Target, a bacterial FAS1-like dehydratase domain-containing protein: MAVHGPDLVGRRFSSNHTRSVTAEAISTFAAAIGADSRFTPPTFLISFSVAAAEEFLPTIGFDWTRVVHGDQRFVHHRDVRAGDELSYSSEIESYKNLAGNEFVSIRTDFISALDGESISSTWSTLVFRGEQS

Starting nanobody (VHH): ELQLVESGGGLVQAGGSLTVSCAASGFPFLFYMMGWSRQAPGKERELVAAIDIGGSTNYADTVKGRFTISRDNAKNTLYLQMNSLKPEDTAMYYCAKYGIKSSKLVPYWGQGTQVTVSG

Here is the predicted structure of the unmutated complex.
């Protein structure tokens, strides 16, 4: 069983492959939420950051199905646009255990594989319910 | 195990109101766009309403002003409040969890709950 504690801070996960951003994916997301498809919705990258967390967290012993709360914020250095090829890496920035619940903050940085430019950073704050026997 | 379980369907008179709900488990509900679709006999399934993680909503034109989608992230439950019901609203109502795969919005469906509007 994995042991969780403050020494998780700084643990990293990086993608092995780029992920393509298509005009169809952007427009599908925008249409579903009633947003103007001329602009990439600010929350569009959530699916990419969630996929990264789903791959990373089990490798260090967190059970994704036990997330009871969460928050997400983005910093966009430029707009994500159709044609981008994203490389990404995730890092645990903080860990707290409060009354048996574990608060984990994960930063994910998205970089363009085409031109090396930093595109966006996302922060996912997750709360895992403590184990109950 | 990912599960979406709809409930609250039934028979209701035209002009009446009904709330259907969807209990979600096996995934972190808060992080996913959710929605309701419906399928009447002999017709294709159609989107009724969607709600994203930030609370933005979208509705089919045929239900705007009458239906309200909402979510309770603490209870992992999705709701559809249906007011001013018409016989045309008769359908099986399905809860969906949405992802994007190959640039398409891809639903995972629940089993559905029947809503029948008489009169």
């Amino acid at each position: 069983m994995a042991v969780h504690g403050p020494d998780l801070v700084g643990r990293r996960f990086s993608s092995n492959h780029t992920r393509s951003v298509t005009a169809e994916a952007i427009s599908t997301f925008a249409a579903a939420i009633g947003a103007d498809s001329r602009f990439t919705p600010p929350t569009f990258l959530i699916s990419f950051s969630v996929a990264a967390a789903e791959e990373f967290l089990p490798t260090i012993g967190f059970d994704w199905t036990r997330v009871v709360h969460g928050d997400q914020r983005f910093v966009h250095h430029r707009d994500v646009r159709a044609g981008d090829e994203l490389s990404y890496s995730s890092e645990i920035e903080s860990y707290k255990n409060l009354a048996g619940n574990e608060f984990v903050s994960i930063r994910t940085d998205f970089i363009s594989a085409l031109d090396g430019e930093s595109i966006s950073s996302t922060w996912s704050t997750l709360v895992f319910r403590g184990e109950q026997s | 195990e990912l599960q979406l379980v709809e409930s609250g369907g039934g028979l209701v008179q035209a002009g009446g109101s009904l709330t259907v709900s969807c209990a979600a488990s096996g995934f972190p509900f808060l992080f996913y766009m959710m929605g309701w679709s419906r399928q009447a006999p002999g017709k294709e399934r159609e989107l009724v309403a969607a709600i994203d993680i930030g609370g933005s909503t979208n509705y089919a034109d045929t239900v705007k002003g009458r239906f309200t989608i909402s979510r309770d992230n603490a209870k992992n439950t999705l709701y559809l409040q249906m007011n001013s019901l018409k016989p045309e609203d008769t359908a099986m109502y399905y809860c969906a969890k949405y992802g994007i795969k190959s640039s398409k919005l891809v639903p995972y469906w629940g089993q559905g709950t029947q809503v029948t509007v008489s009169g």

The site is largely helical, with hydrophobic target residues such as Phe29, Ile33, Ile46 and Trp64, and it extends onto neighbouring strands. The nanobody reaches it with all three binding loops, CDR1 to CDR3. Numbering runs sequentially along each chain, not by an antibody scheme.

Each round makes substitutions in the template, the best design so far. All structures and outcomes come from computation, with nothing measured experimentally.

## Round 1: position 52

Binder Asp52 in CDR2 only grazes target Ile33 and Thr43. What does Asp52 to Trp do?

Result: The variant ranks lower, and the template stays. No reliable pose emerges, but the large indole may not fit here.

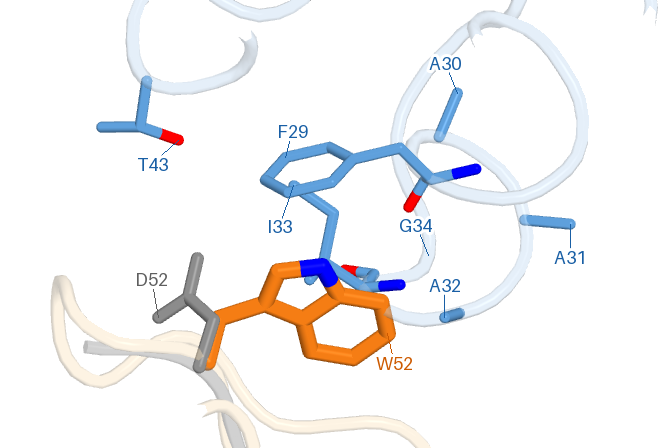
Asp52 to Trp near target Ile33 and Thr43, with the old side chain gray, the new one orange and target residues blue. Each close-up shows one of several predicted models, with close polar atoms joined by dashes; the text follows the consensus of the predictions, so the two can differ.

## Round 2: position 105

Binder Leu105 in CDR3 rests against target Thr28. How does Leu105 to Phe fare?

Result: Predicted affinity increases, and Phe105 enters the template. It contacts target Ala25, Thr28, Phe29 and Ser47, suggesting that the ring better fills the space between helices. Elsewhere, binder Leu30 gains packing with target Val68, and binder Ser103 with target Ser20.

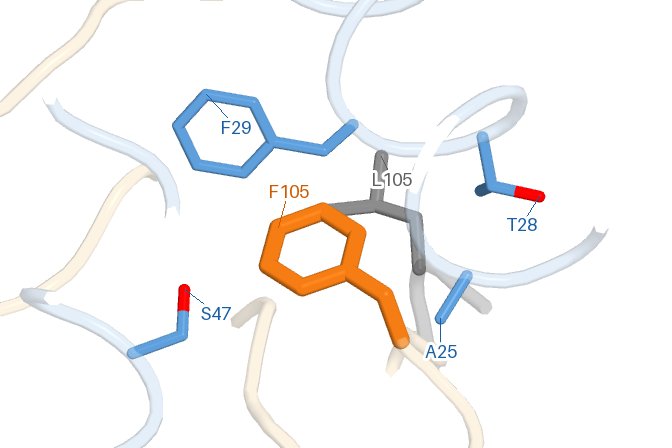
Leu105 to Phe among target Ala25, Thr28, Phe29 and Ser47.

## Round 3: position 58

Binder Asn58 in CDR2 hydrogen-bonds to the target backbone at Ala31 and Ala32 and touches Ala32 and Ile33. What follows from Asn58 to Phe?

Result: The variant is predicted to bind more weakly and is set aside. Its placement is uncertain, but a phenyl ring cannot replace the amide's hydrogen bonds, which may explain the loss.

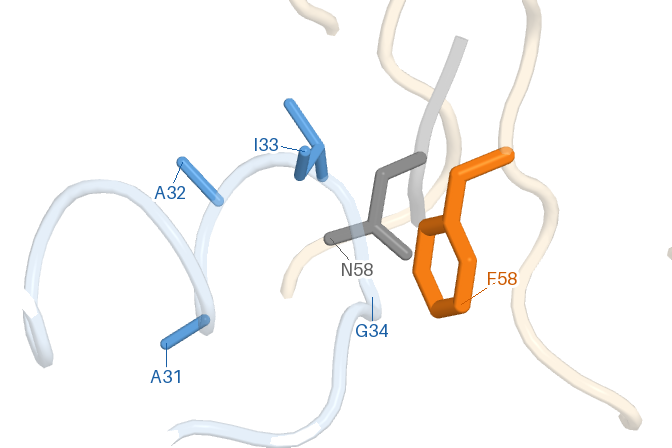
Asn58 to Phe beside target Ala31 through Gly34.

## Round 4: position 58

With the same backbone bonds in the template, what about binder Asn58 to Leu?

Result: Predicted affinity decreases sharply, with no dependable pose, and Asn58 stays. Leucine is close to asparagine in size, so lost polarity seems a likelier cause than bulk.

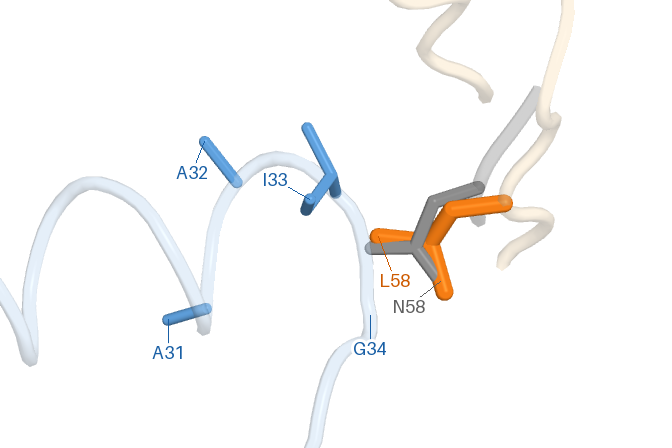
Asn58 to Leu beside target Ala31 through Gly34.

## Round 5: position 103

Binder Ser103 in CDR3 touches target Ser20 and hydrogen-bonds to its backbone, while its own backbone bonds to target Thr22. What does Ser103 to Asp change?

Result: The design ranks higher and becomes the template. Asp103 keeps the Ser20 contacts, loses the Thr22 bond, and lies against target Arg19 in a salt bridge. The charge pairing plausibly supplies the gain.

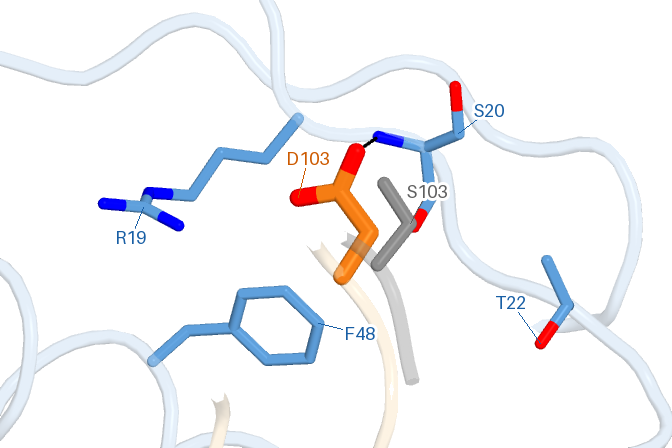
Ser103 to Asp near target Arg19, Ser20 and Thr22.

## Round 6: position 33

Binder Met33 in CDR1 lies against target Phe29 and Ile33. How does Met33 to Phe compare?

Result: By the model, this variant is less likely to bind, so Met33 remains. The ring touches the same residues, leaving the drop unexplained by contacts. A flexible chain may simply fit better.

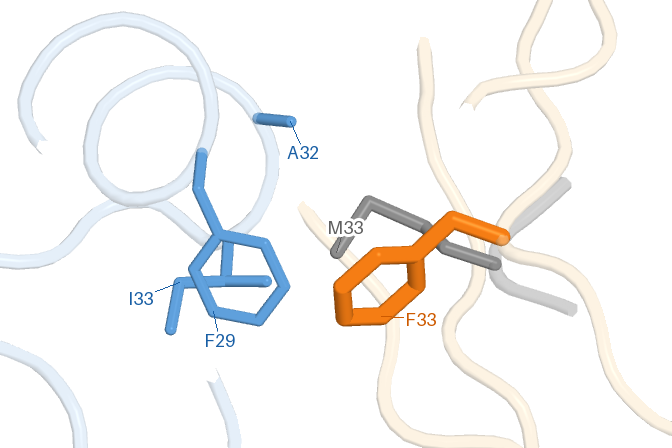
Met33 to Phe near target Phe29, Ala32 and Ile33.

## Round 7: positions 28 and 31

In CDR1, binder Pro28 contacts target Trp64 and Val67, and binder Phe31 contacts target Val67, Gly70, Gln72 and Leu126. What happens with Pro28 to Val plus Phe31 to Tyr?

Result: The pair ranks lower and is dropped. Val28 keeps proline's partners. Tyr31 touches target Val50, Gln72 and Leu126 and hydrogen-bonds to Gln72 and Ser124, but leaves Val67 and Gly70. Burying a hydroxyl or losing proline's rigidity could each be responsible.

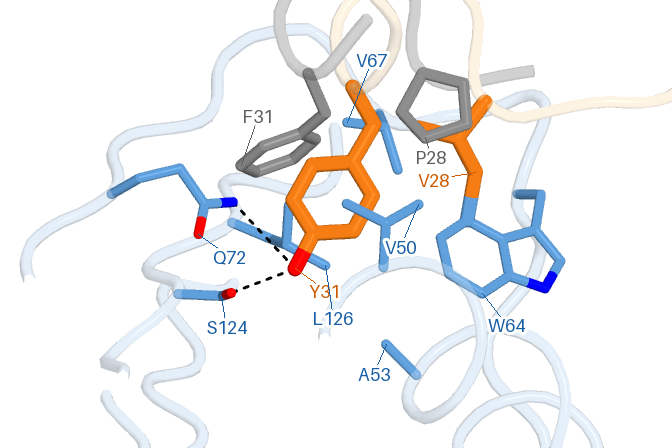
Pro28 to Val and Phe31 to Tyr near target Trp64, Val67, Gln72 and Leu126.

## Round 8: positions 50 and 102

Binder Ala50 in CDR2 hardly reaches target Ala32, and binder Ser102 in CDR3 has no consistent partner. What do Ala50 to Val and Ser102 to Gly do together?

Result: The design is predicted to bind more tightly, and both join the template. Binder Val50 settles against target Ala32, and the Gly102 backbone hydrogen-bonds to target Arg19, while binder Asp103 loses its packing and salt bridge with that arginine. Fuller packing, a more pliable loop or both may be the cause.

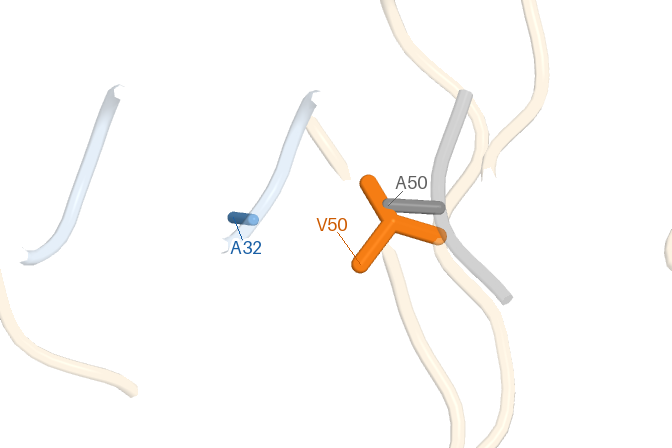
Ala50 to Val beside target Ala32.

## Round 9: position 105

Binder Phe105 contacts target Ala25, Thr28, Phe29 and Ser47. How does Phe105 to Leu fare in this template?

Result: It ranks far lower and cannot be placed reliably, so Phe105 stays. As round 2 suggested, leucine probably underfills this space.

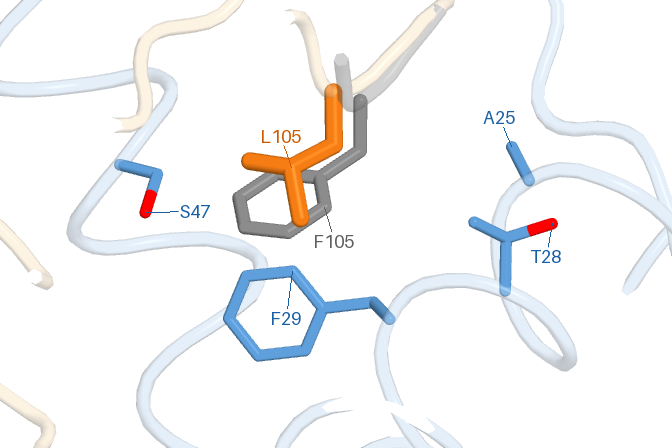
Phe105 to Leu among target Ala25, Thr28, Phe29 and Ser47.

## Round 10: positions 27 and 103

Binder Phe27 in CDR1 brushes target Thr65, while binder Asp103 touches target Ser20 and bonds to its backbone. What comes of Phe27 to Tyr with Asp103 to Lys?

Result: The pair is predicted to be highly damaging and is not kept. Tyr27 contacts target Glu54 and Trp64, hydrogen-bonding to Glu54, and binder Phe31 gains target His69. However, Lys103 touches Ser20 without the hydrogen bond, binder Gly102 loses its bond to target Arg19, and binder Leu30 leaves target Val68 and His69. Repulsion between lysine and Arg19 is plausible, though neither substitution is tested alone.

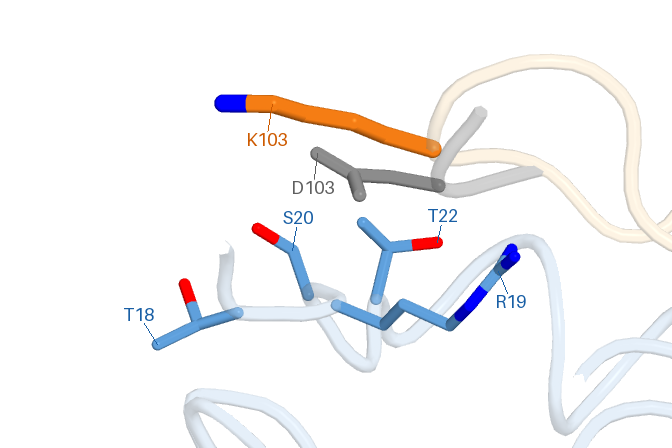
Asp103 to Lys near target Arg19, Ser20 and Thr22.

## Round 11: position 53

Binder Ile53 in CDR2 sits against target Ile46. What is the effect of Ile53 to Leu?

Result: The substitution is predicted to be tolerated, ranking about the same, and the template keeps Ile53. Leucine only skims Ile46, so close packing here may matter little.

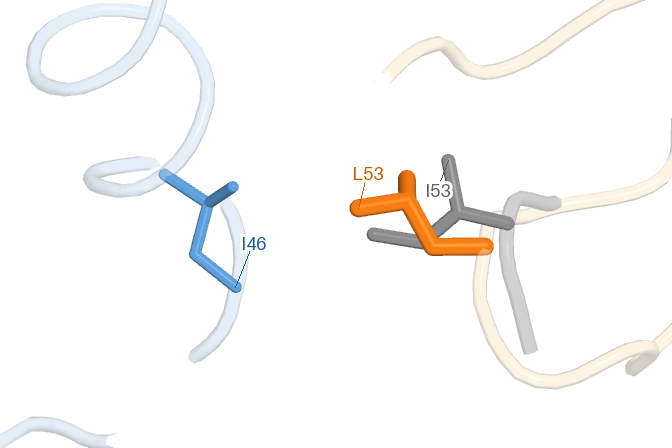
Ile53 to Leu beside target Ile46.

## Round 12: positions 32 and 58

Binder Tyr32 in CDR1 touches target Val50 and hydrogen-bonds to target Glu54 and Trp64. Binder Asn58 bonds to the target's Ala32 backbone and touches its Ile33. What about Tyr32 to Ala with Asn58 to Trp?

Result: Predicted affinity decreases greatly, and neither is kept. The model finds no convincing pose. Both substitutions remove hydrogen-bonding groups used by the template, so either could contribute.

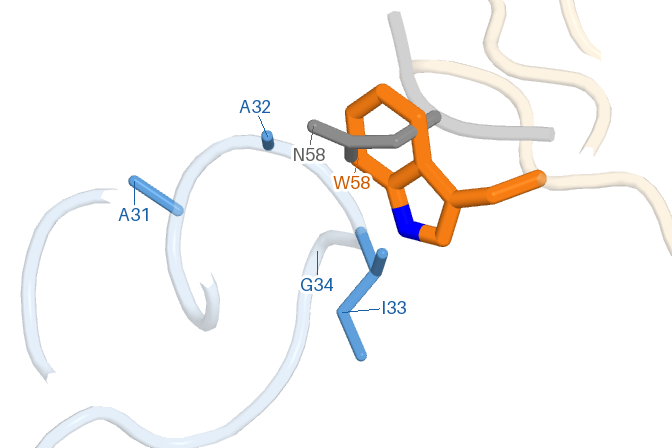
Asn58 to Trp beside target Ala31 through Gly34.

## Round 13: positions 52 and 103

Binder Asp52 lightly touches target Ile33 and Thr43, and binder Asp103 bonds to target Ser20. How do Asp52 to Gly and Asp103 to Asn fare?

Result: The model makes this variant much less likely to bind, and the template stands. Without a trustworthy pose the cause is unclear, though a looser CDR2 or the loss of negative charge could matter.

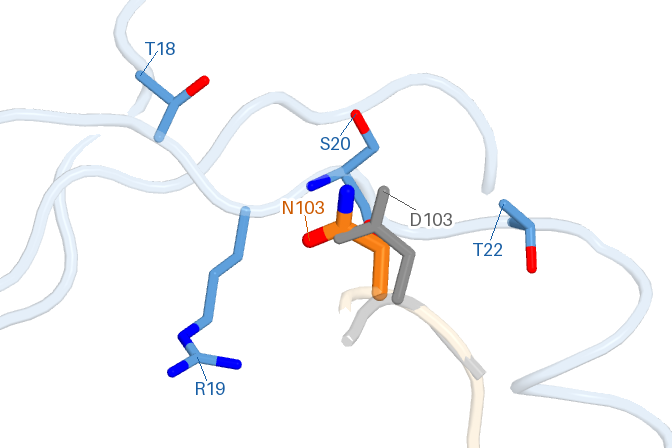
Asp103 to Asn near target Arg19, Ser20 and Thr22.

## Round 14: position 105

The ring of binder Phe105 spans target Ala25, Thr28, Phe29 and Ser47. What does Phe105 to Ser do?

Result: The variant is predicted to bind far more weakly and is discarded. Its pose is unresolved, but small, polar serine presumably leaves the ring's space empty.

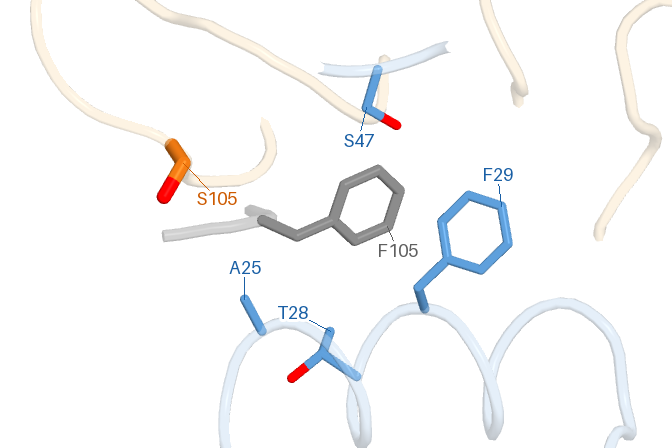
Phe105 to Ser among target Ala25, Thr28, Phe29 and Ser47.

## Round 15: position 58

Binder Asn58 bonds to the backbone of target Ala32 and touches target Ile33. What does Asn58 to Trp do alone?

Result: It ranks far lower, and Asn58 is retained. Tryptophan covers target Ala32, Ile33 and Gly34 but lacks the backbone bond. Together with the Phe and Leu variants, this suggests that packing cannot replace the amide.

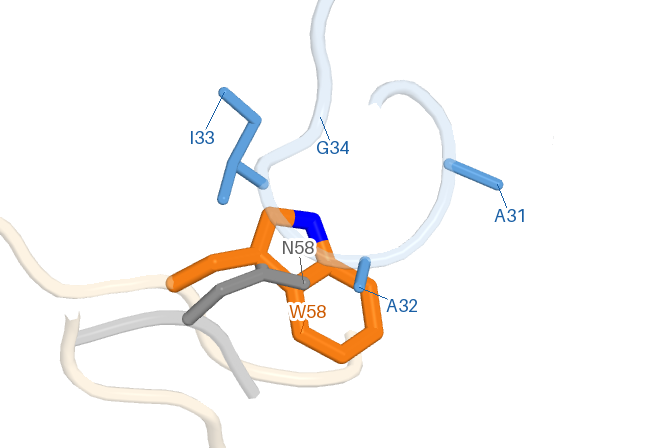
Asn58 to Trp near target Ala32, Ile33 and Gly34.

## Round 16: positions 30 and 105

Binder Leu30 in CDR1 lies on target strand residues Val68 and His69, and binder Phe105 meets the helical patch around target Phe29. What follows from Leu30 to Ser plus Phe105 to Leu?

Result: A large decrease in predicted affinity leaves the template unchanged. No credible pose appears. Leu105 alone causes a large drop in round 9, so the role of Ser30 is unknown.

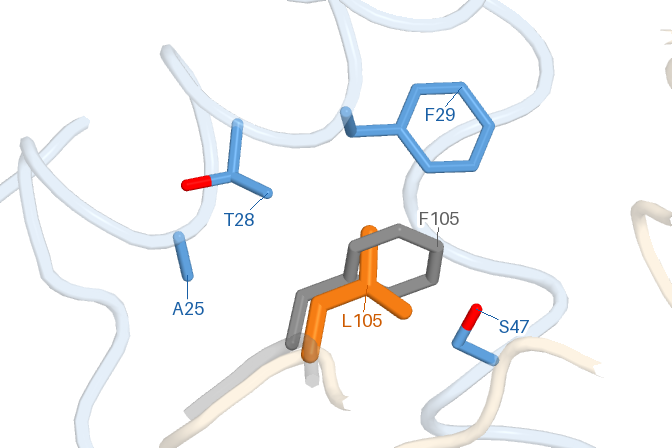
Phe105 to Leu near target Ala25, Thr28, Phe29 and Ser47.

## Round 17: positions 103 and 105

Binder Asp103 bonds to target Ser20, and binder Phe105 contacts target Ala25, Thr28, Phe29 and Ser47. How do Asp103 to Glu and Phe105 to His compare?

Result: Together they are predicted to be very damaging, and neither is adopted. Glu103 touches Ser20 without the hydrogen bond, and His105 keeps only Ala25 and Phe29. Binder Gly102 loses its bond to target Arg19, while binder Met33 gains target Ala32. The longer acid, the more polar ring or both may unsettle CDR3.

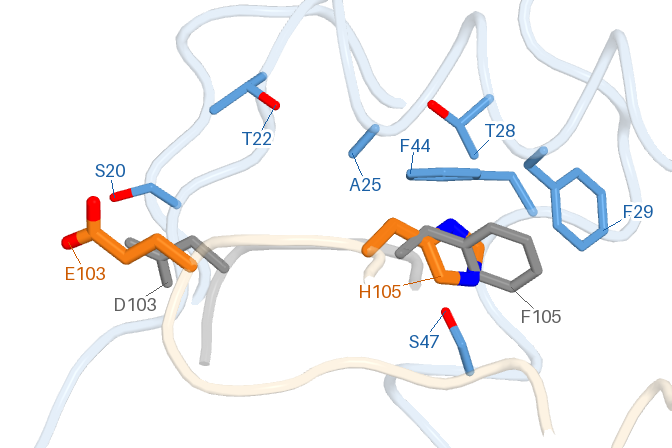
Asp103 to Glu and Phe105 to His near target Ser20, Ala25, Thr28 and Phe29.

## The design and its site

The best design comes from round 8 and ranks far higher than the start. It carries Ala50 to Val, Ser102 to Gly, Ser103 to Asp and Leu105 to Phe, and its interface is predicted with moderate confidence.

Its sequence: ELQLVESGGGLVQAGGSLTVSCAASGFPFLFYMMGWSRQAPGKERELVAVIDIGGSTNYADTVKGRFTISRDNAKNTLYLQMNSLKPEDTAMYYCAKYGIKGDKFVPYWGQGTQVTVSG

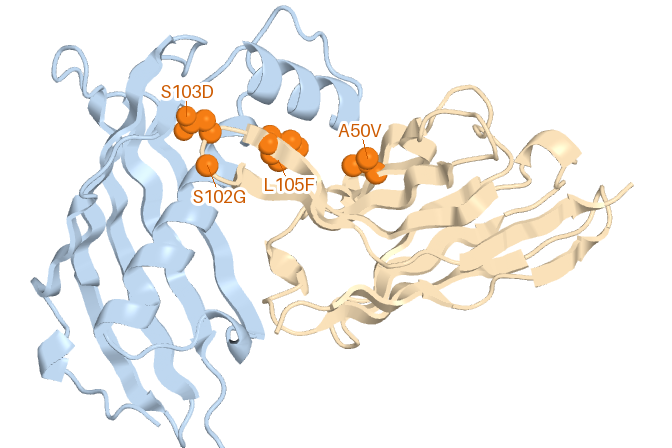
The whole complex, with the target pale blue, the binder pale orange and side chains that differ from the start as orange spheres.

The predictions most clearly favor phenylalanine at binder position 105, against the helices around target Phe29, and asparagine at 58, bonding to the target backbone. They also prefer flexible Met33 to phenylalanine and Asp103 to serine, near target Arg19 and Ser20. Binder Val50 and Gly102 are favored as a pair, while position 53 accepts either Ile or Leu.

Binder Pro28, Leu30, Phe31 and Ile100 add modelled packing, and Tyr32 adds hydrogen bonds, though none is tested alone. The predictions argue against smaller or polar residues at 105, hydrophobic replacements at 58 and tryptophan at 52. Lys, Asn and Glu at 103 also merit caution, though each ranks far lower only in combination with another substitution.